Fitting a Minibinder to a Flavobacterium Receiver Domain

A surface that mixes aromatic rings, charged side chains and an available β-strand poses a chemical problem: a binder must cover the nonpolar groups while finding partners for the polar groups it takes out of water. Here that surface belongs to a response regulator receiver domain-containing protein from an unclassified Flavobacterium, and the binder has 91 residues. All structures and binding effects described here come from computation, and none has been measured.

Target sequence: MKYKNILQIDDDYDDCDFFEQALKAVSHAHYTAVTNPLDALRLLTNKEIKPDLIFMDVNMPLMSGPELLTEIKKREATKDIVDFRYNF

Starting binder sequence: MKKEELVKLMLKYAEEYVELYKEVEKEGFIAEIVLNITPEGIILGLGVIAPEEKVKEYLKNYPDYEVEIEPFKDGELYAEIVLKKEELEEQ

Here is the predicted structure of the unmutated complex.
């Protein structure tokens, strides 16, 4: 698998636990979960996290998936990261 | 479907469609790979955001695909092109 640093943005702790367990069973990639999309945007912008693949949940009350996507794409540091949206 | 199999499939699609994703963004779209789990199966799509006329022109490349279009904001559309459907096995 080509992805080394995976970020999940999902405000549901059960979904994050589900994803982490499943990912670690099938991959050695580094995994970070962030439950607040505004925090994720800040961390990405400040380069505190540097993922090569972002999984984002469709249903986040603070910011919708498409809204978060457009914010990520506005920034040179993060615009080239592959974005994958899902619903569980 | 087991959690491991779902995450494997998500990773597979992220690798399989990364070049399409990059090509679409090079053309000036905001793009995402989309996976929807339904009772009938798994739907893989390509989501694109751009001004209305740019989206309509791009969709001419997909005349035989299912496409869902929604207003986004400020004259932009969100279009999701259904790339693949996977049926779930009976449990």
């Amino acid at each position: 698998m080509k992805y080394k640093n995976i970020l999940q943005i999902d405000d549901d702790y059960d979904d994050c636990d589900f994803f982490e367990q499943a990912l670690k069973a099938v991959s050695h990639a580094h995994y970070t979960a962030v439950t607040n999309p505004l925090d994720a945007l800040r961390l990405l912008t400040n380069k505190e996290i540097k993922p090569d693949l972002i999984f984002m949940d469709v249903n986040m009350p603070l910011m919708s998936g498409p809204e978060l996507l457009t914010e990520i794409k506005k920034r040179e540091a993060t615009k080239d990261i592959v974005d994958f949206r899902y619903n569980f | 479907m087991k959690k491991e199999e779902l995450v494997k499939l998500m990773l597979k699609y992220a690798e399989e469609y990364v070049e399409l994703y990059k090509e679409v963004e090079k053309e000036g779209f905001i793009a995402e790979i989309v996976l929807n789990i339904t009772p009938e199966g798994i739907i893989l799509g390509l989501g694109v955001i751009a001004p209305e006329e740019k989206v309509k022109e791009y969709l001419k490349n997909y005349p035989d695909y299912e496409v869902e279009i929604e207003p986004f904001k400020d004259g932009e559309l969100y279009a999701e092109i259904v790339l693949k459907k996977e049926e779930l096995e009976e449990q």

The binder's first helix lies across the target's Phe18, Phe19, Leu23, Phe55 and Phe84, while its first strand pairs with the target's backbone from Asp83 to Asn87. Each variant carries two substitutions in the binder and is compared with the reference, the best design up to that point.

When it comes to K3L and I37E, predicted binding stays about where it was. In the binder's helix, Lys3 touches the target's Phe18, and leucine extends that contact to Ala22 and Phe88. In the strand, Glu37 still hydrogen bonds through its backbone to the target's Asn87 and rests against Phe88, as isoleucine does. The added nonpolar contact brings no net gain in this pairing, and the starting design remains the reference.

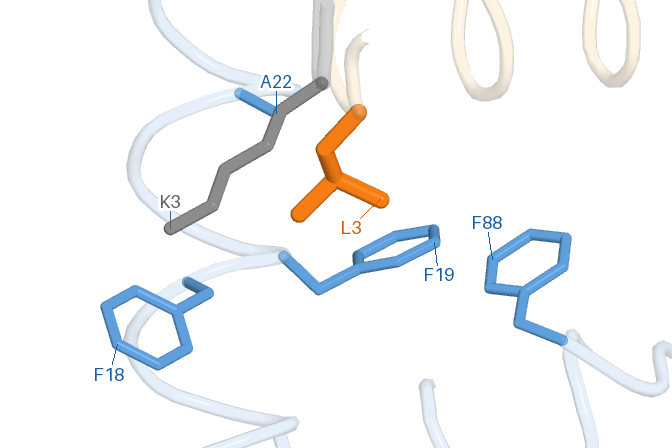
K3L beside the target's Phe18, Phe19, Ala22 and Phe88, with the old side chain in gray, the new one in orange and target residues in blue. Throughout, dashed lines are the polar contacts of just the one model drawn; the description keeps to bonds found in a majority of the models.

The variant with M10L and F72Y is predicted to be a worse binder. The binder's Met10 reaches from the helix into an aromatic cluster formed by the target's Phe19, Phe55, Phe84, Tyr86 and Phe88. Leucine, shorter and branched, keeps only Phe55. On the binder's third strand, Tyr72 adds hydrogen bonds to the target's Thr70 and the backbone of Pro66. The lost aromatic packing probably outweighs these, and neither substitution is kept.

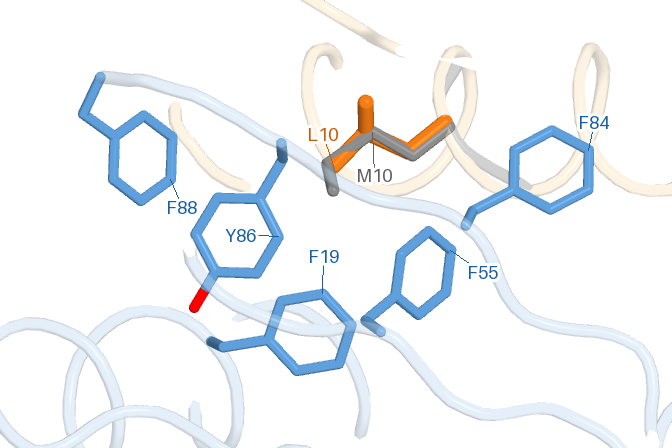
M10L among the target's Phe19, Phe55, Phe84, Tyr86 and Phe88.

K3L and K22R, placed together in the reference, shift predicted binding favorably. The binder's Leu3 again reaches the target's Phe18, Ala22 and Phe88. Farther along the helix, Lys22 sits near a like charge, the target's Lys2, whereas arginine hydrogen bonds to the backbone of the target's Asp80. Since K3L gave no gain alongside I37E, this trade of repulsion for a hydrogen bond may be the difference, although neither change is tested alone. This variant becomes the reference.

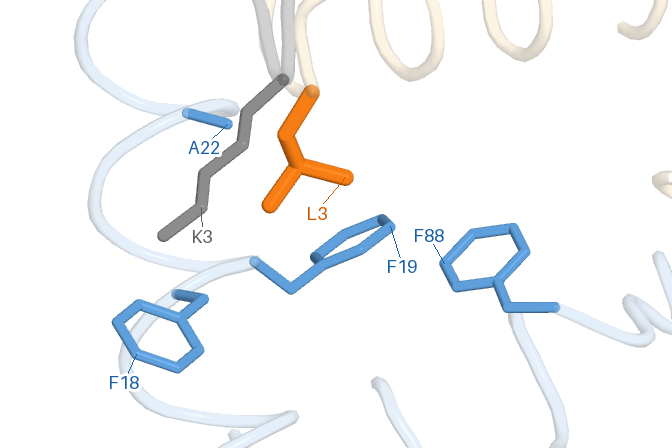
K3L with the target's Phe18, Phe19, Ala22 and Phe88.

With L11A and E25S, the modelled interaction is severely undermined. The binder's Leu11 lies against the target's Met1, Leu23 and Phe55, and alanine reaches only Met1. At the far end of the helix, serine gives up the salt bridge between Glu25 and the target's Lys73. Shortening these side chains plausibly costs both burial and charge pairing, and the reference stands.

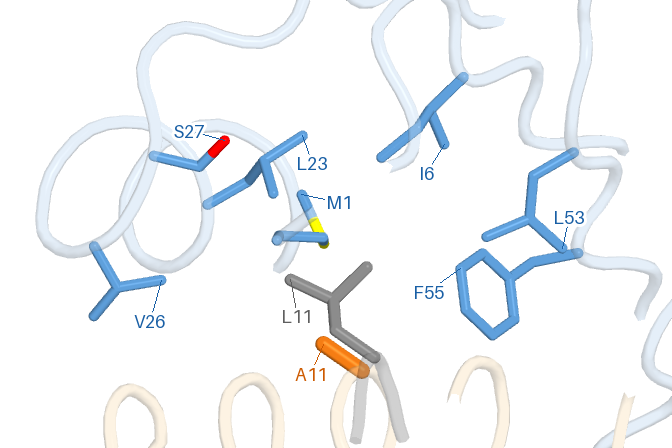
L11A near the target's Met1, Leu23, Phe55 and surrounding residues.

Once E4K and D74E are made, the predicted interaction is essentially preserved. Early in the binder's helix, Glu4 touches the target's Ala22 and Ala25, while lysine touches Ala25 and Val26. These partners are uncharged, which may explain why reversing the charge matters little. Binder position 74, in a loop, has no lasting target contact with either acid. Neither substitution is adopted.

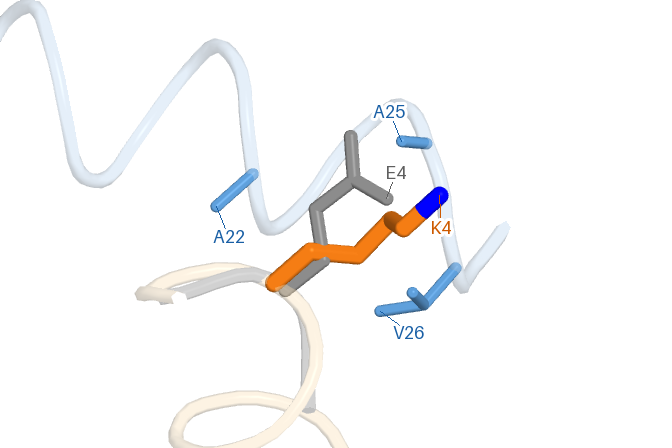
E4K beside the target's Ala22, Ala25 and Val26.

As for E32R and L35V, both in the binder's first strand, predicted binding gets much worse. Glu32 forms a salt bridge with the target's Arg85. Arginine pairs with the target's Asp83 instead, but brings positive charge close to Arg85. Valine at 35 still touches the target's Phe84, yet loses the backbone hydrogen bond that leucine makes to Asn87. Charge repulsion and looser strand pairing may both contribute, and the variant is set aside.

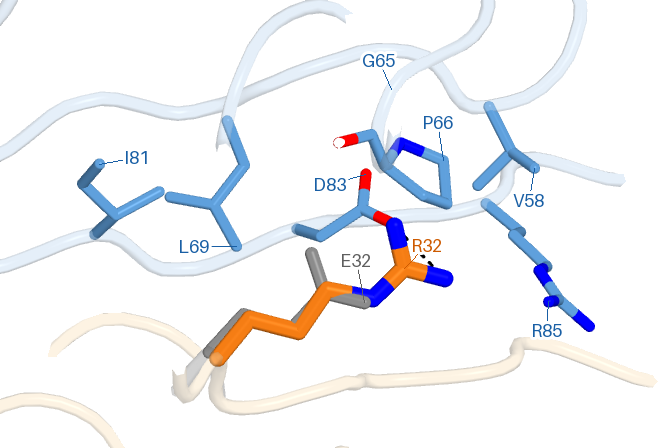
E32R with the target's Pro66, Leu69, Asp83, Arg85 and nearby residues.

V18M with E32W probably makes a worse binder. In the binder's helix, Val18 only grazes the target's Lys2, Tyr3 and Val82, and methionine settles against the first two. Tryptophan at 32 covers the target's Leu69, Asp83 and Arg85 but cannot form a salt bridge. Extra bulk appears to be a poor exchange for that charge pair, so the reference is unchanged.

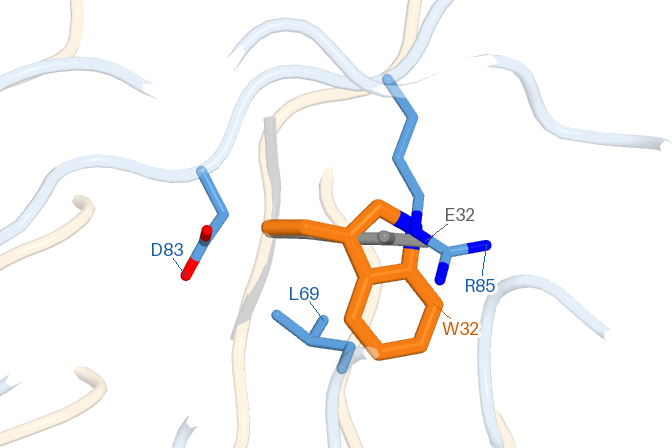
E32W against the target's Leu69, Asp83 and Arg85.

Placing L6W and A31L in the reference shifts predicted binding sharply for the worse. The binder's helical Leu6 rests on the target's Phe88, whereas tryptophan finds no stable target contact. In the strand, position 31 only brushes the target's Leu69 with either side chain. These contacts hardly explain so large a decline, and the bigger residues may disturb the binder's own packing. Both are discarded.

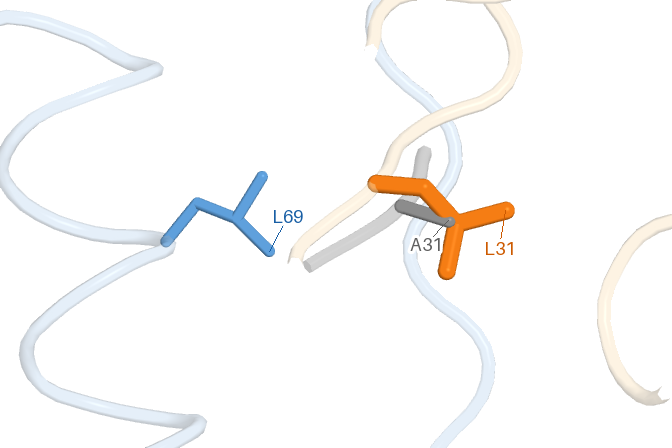
A31L near the target's Leu69.

Owing to Y21N and R22Y, the modelled interaction is undermined. From the binder's helix, Tyr21 hydrogen bonds to the target's Lys73, Asp83 and the backbone of Ile81, and lies against Val82, while Arg22 bonds to the backbone of Asp80. Neither replacement keeps a steady hold on the target. The pairing does not reveal which loss matters more, and the reference is retained.

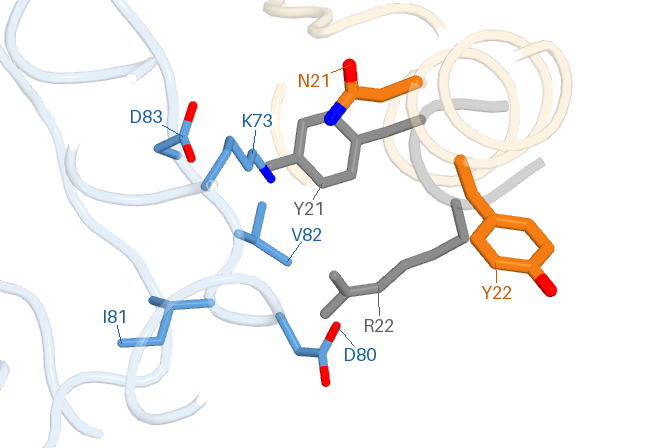
Y21N and R22Y near the target's Lys73 and Asp80 through Asp83.

Once V18E and Y21L are made, the predicted interaction is strengthened. The binder's Glu18 turns a glancing contact into a salt bridge with the target's Lys2, a hydrogen bond to Tyr3 and packing against Val82. Leu21 gives up all of the tyrosine's hydrogen bonds and only skims the target's Val82, so those bonds are dispensable in this setting. The glutamate's polar partners are the likeliest source of the gain, though its effect is not isolated. Both substitutions enter the reference.

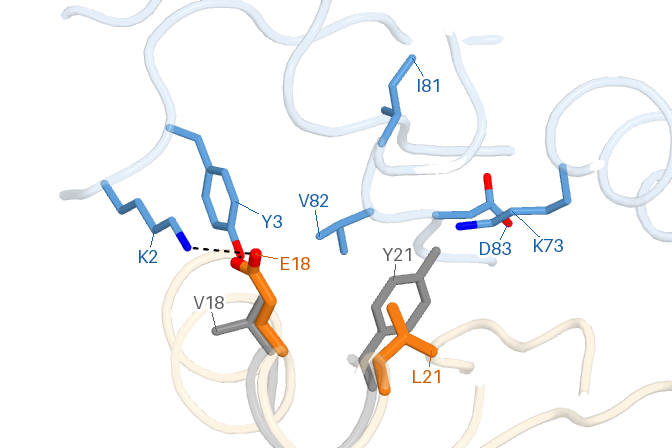
V18E and Y21L with the target's Lys2, Tyr3, Lys73, Ile81, Val82 and Asp83.

Turning to L3E and L21I, predicted binding gets worse. Glutamate at binder position 3 keeps the target's Phe18 but loses Ala22, and puts a charge beside a nonpolar patch. Isoleucine at 21 loses even the faint contact with the target's Val82, and its β-branched side chain generally suits a helix less well than leucine. Either could account for the decline, and both leucines stay.

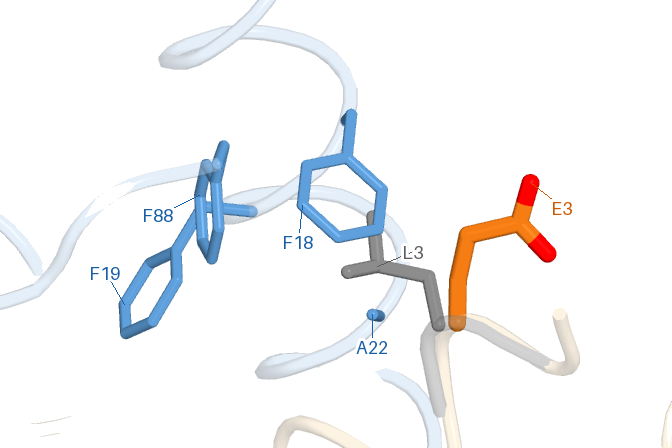
L3E beside the target's Phe18, Phe19, Ala22 and Phe88.

The variant with E32D and L35F is predicted to be a far worse binder. Its Asp32 keeps the salt bridge to the target's Arg85, and Phe35 adds the target's Phe55 and Tyr86 to the existing Phe84 contact. Nearby, however, the binder's Ile33 loses its backbone bond to the target's Asp83, and Asn36 its bond to Asn87. The shorter acid or the larger ring may push the strand out of position despite the added packing. Neither is carried forward.

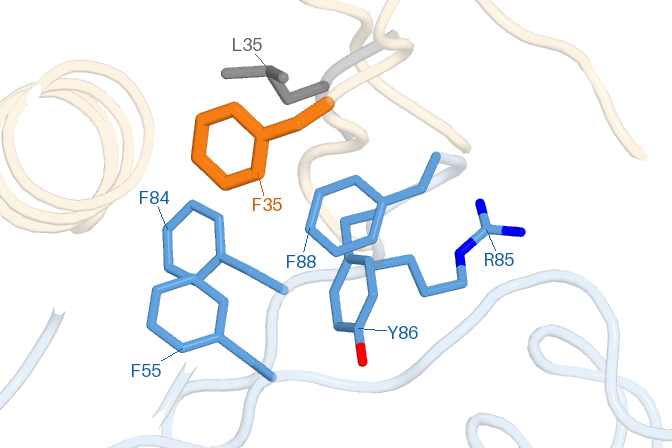
L35F among the target's Phe55, Phe84, Arg85, Tyr86 and Phe88.

E4K and I37E, when placed in the reference, leave predicted binding about where it was. The binder's Lys4 touches the target's Ala22 and Ala25 just as glutamate does. Glu37 loses contact with the target's Phe88 but keeps the backbone bond to Asn87. Each substitution has now appeared in two neutral variants, suggesting that both positions are tolerant. The reference stays as it is.

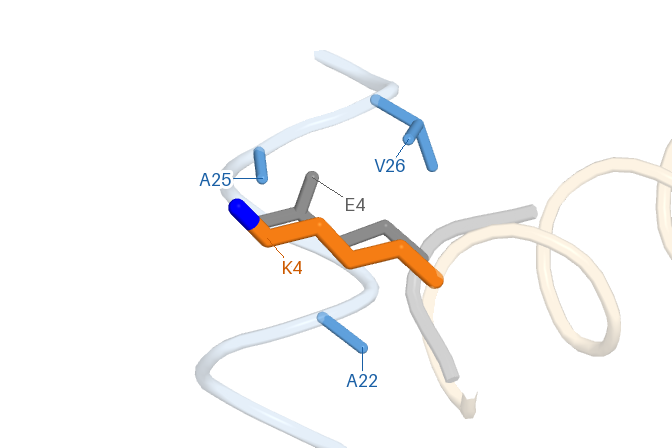
E4K with the target's Ala22, Ala25 and Val26.

With L3K and M10L, the modelled interaction is greatly weakened. The binder's Lys3 still touches the target's Phe18 and Ala22, and adds a hydrogen bond to Gln21. Leu10 again keeps only Phe55 of the target's aromatic cluster. Both variants containing M10L show this loss and fare worse, which points to the value of methionine's reach, although removing Leu3 may add to the cost. Neither substitution is kept.

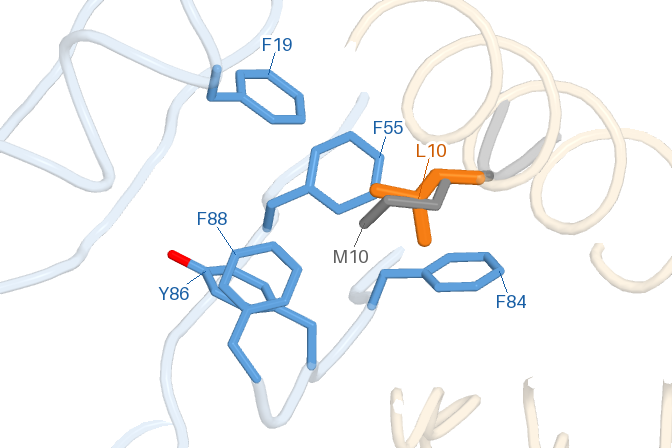
M10L within the target's cluster of Phe19, Phe55, Phe84, Tyr86 and Phe88.

Once E15S and L35I are made, the predicted interaction is badly undermined. The binder's helical Glu15 lies along the target's Met1, Lys2 and Tyr3 and hydrogen bonds to the Lys2 backbone. Serine leaves only a bond from its own backbone to Tyr3. Ile35 preserves the strand pairing and adds the target's Tyr86, but the binder's Met10 loses the target's Phe88. The weaker grip on the target's N-terminus is a plausible cause, with a possible share for altered packing. The reference holds.

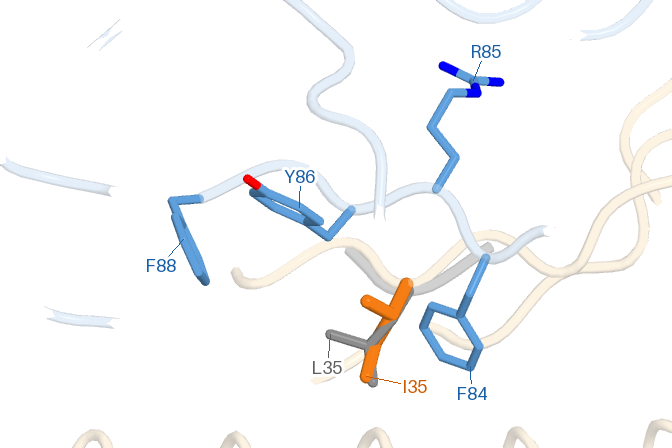
L35I beside the target's Phe84, Arg85, Tyr86 and Phe88.

When it comes to E32K and I37V, predicted binding gets far worse. The binder's Val37 retains isoleucine's contacts with the target's Asn87 and Phe88. Lys32, however, replaces the salt bridge to the target's Arg85 with a like charge. Given the tolerance seen at position 37, the charge reversal is the probable cause, and the variant is not adopted.

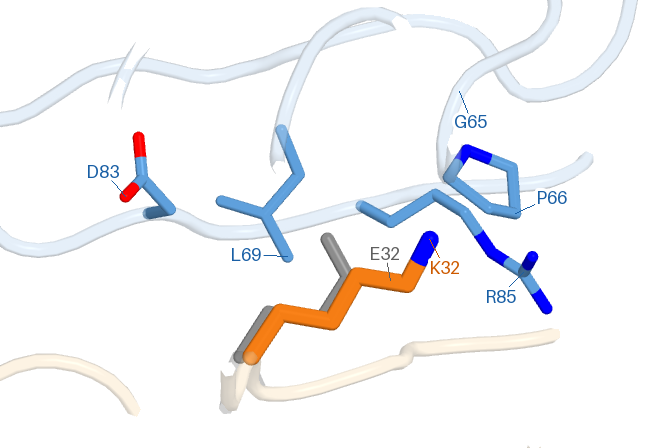
E32K near the target's Gly65, Pro66, Leu69, Asp83 and Arg85.

The best design overall is therefore the variant that adds V18E and Y21L to K3L and K22R. It is predicted to bind far better than the starting design, and its interface is modelled with confidence.

Final binder sequence: MKLEELVKLMLKYAEEYEELLREVEKEGFIAEIVLNITPEGIILGLGVIAPEEKVKEYLKNYPDYEVEIEPFKDGELYAEIVLKKEELEEQ

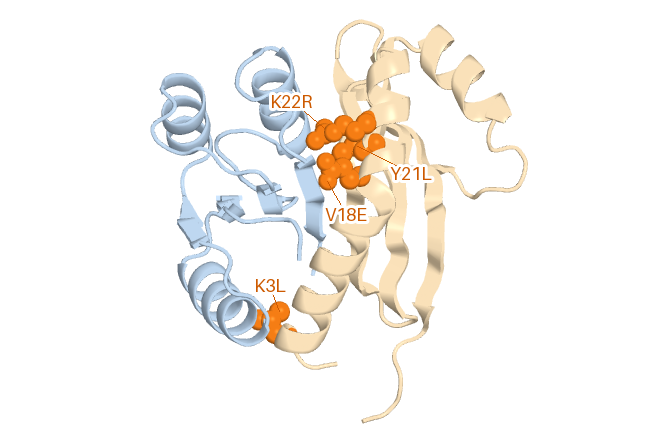
The final complex, with the target in pale blue, the binder in pale orange and the side chains that differ from the start as orange spheres.

For this target, the predictions favor a helix with a nonpolar face bordered by well-placed polar groups, though the paired substitutions make each preference an inference. At the center, the binder's Met10 supplies a long, flexible side chain to the target's aromatic cluster, supported by leucines at 3, 6 and 11. At the border, the binder's Glu15 and Glu18 engage the target's N-terminus, Arg22 reaches the Asp80 backbone, and Glu25 pairs with Lys73. Leucine serves at binder position 21 with little target contact.

Along the binder's strand, the predictions favor intact backbone pairing through positions 33, 35 and 37, with leucine at 35 and glutamate at 32 facing the target's Arg85. Every variant that changes either of those two residues fares worse, even with a conservative replacement. Binder positions 4, 37 and 74 appear to accept the changes tried. The features to avoid are positive charge at 32, shorter side chains at 10, 11, 15 and 25, and added bulk at 6 and 31.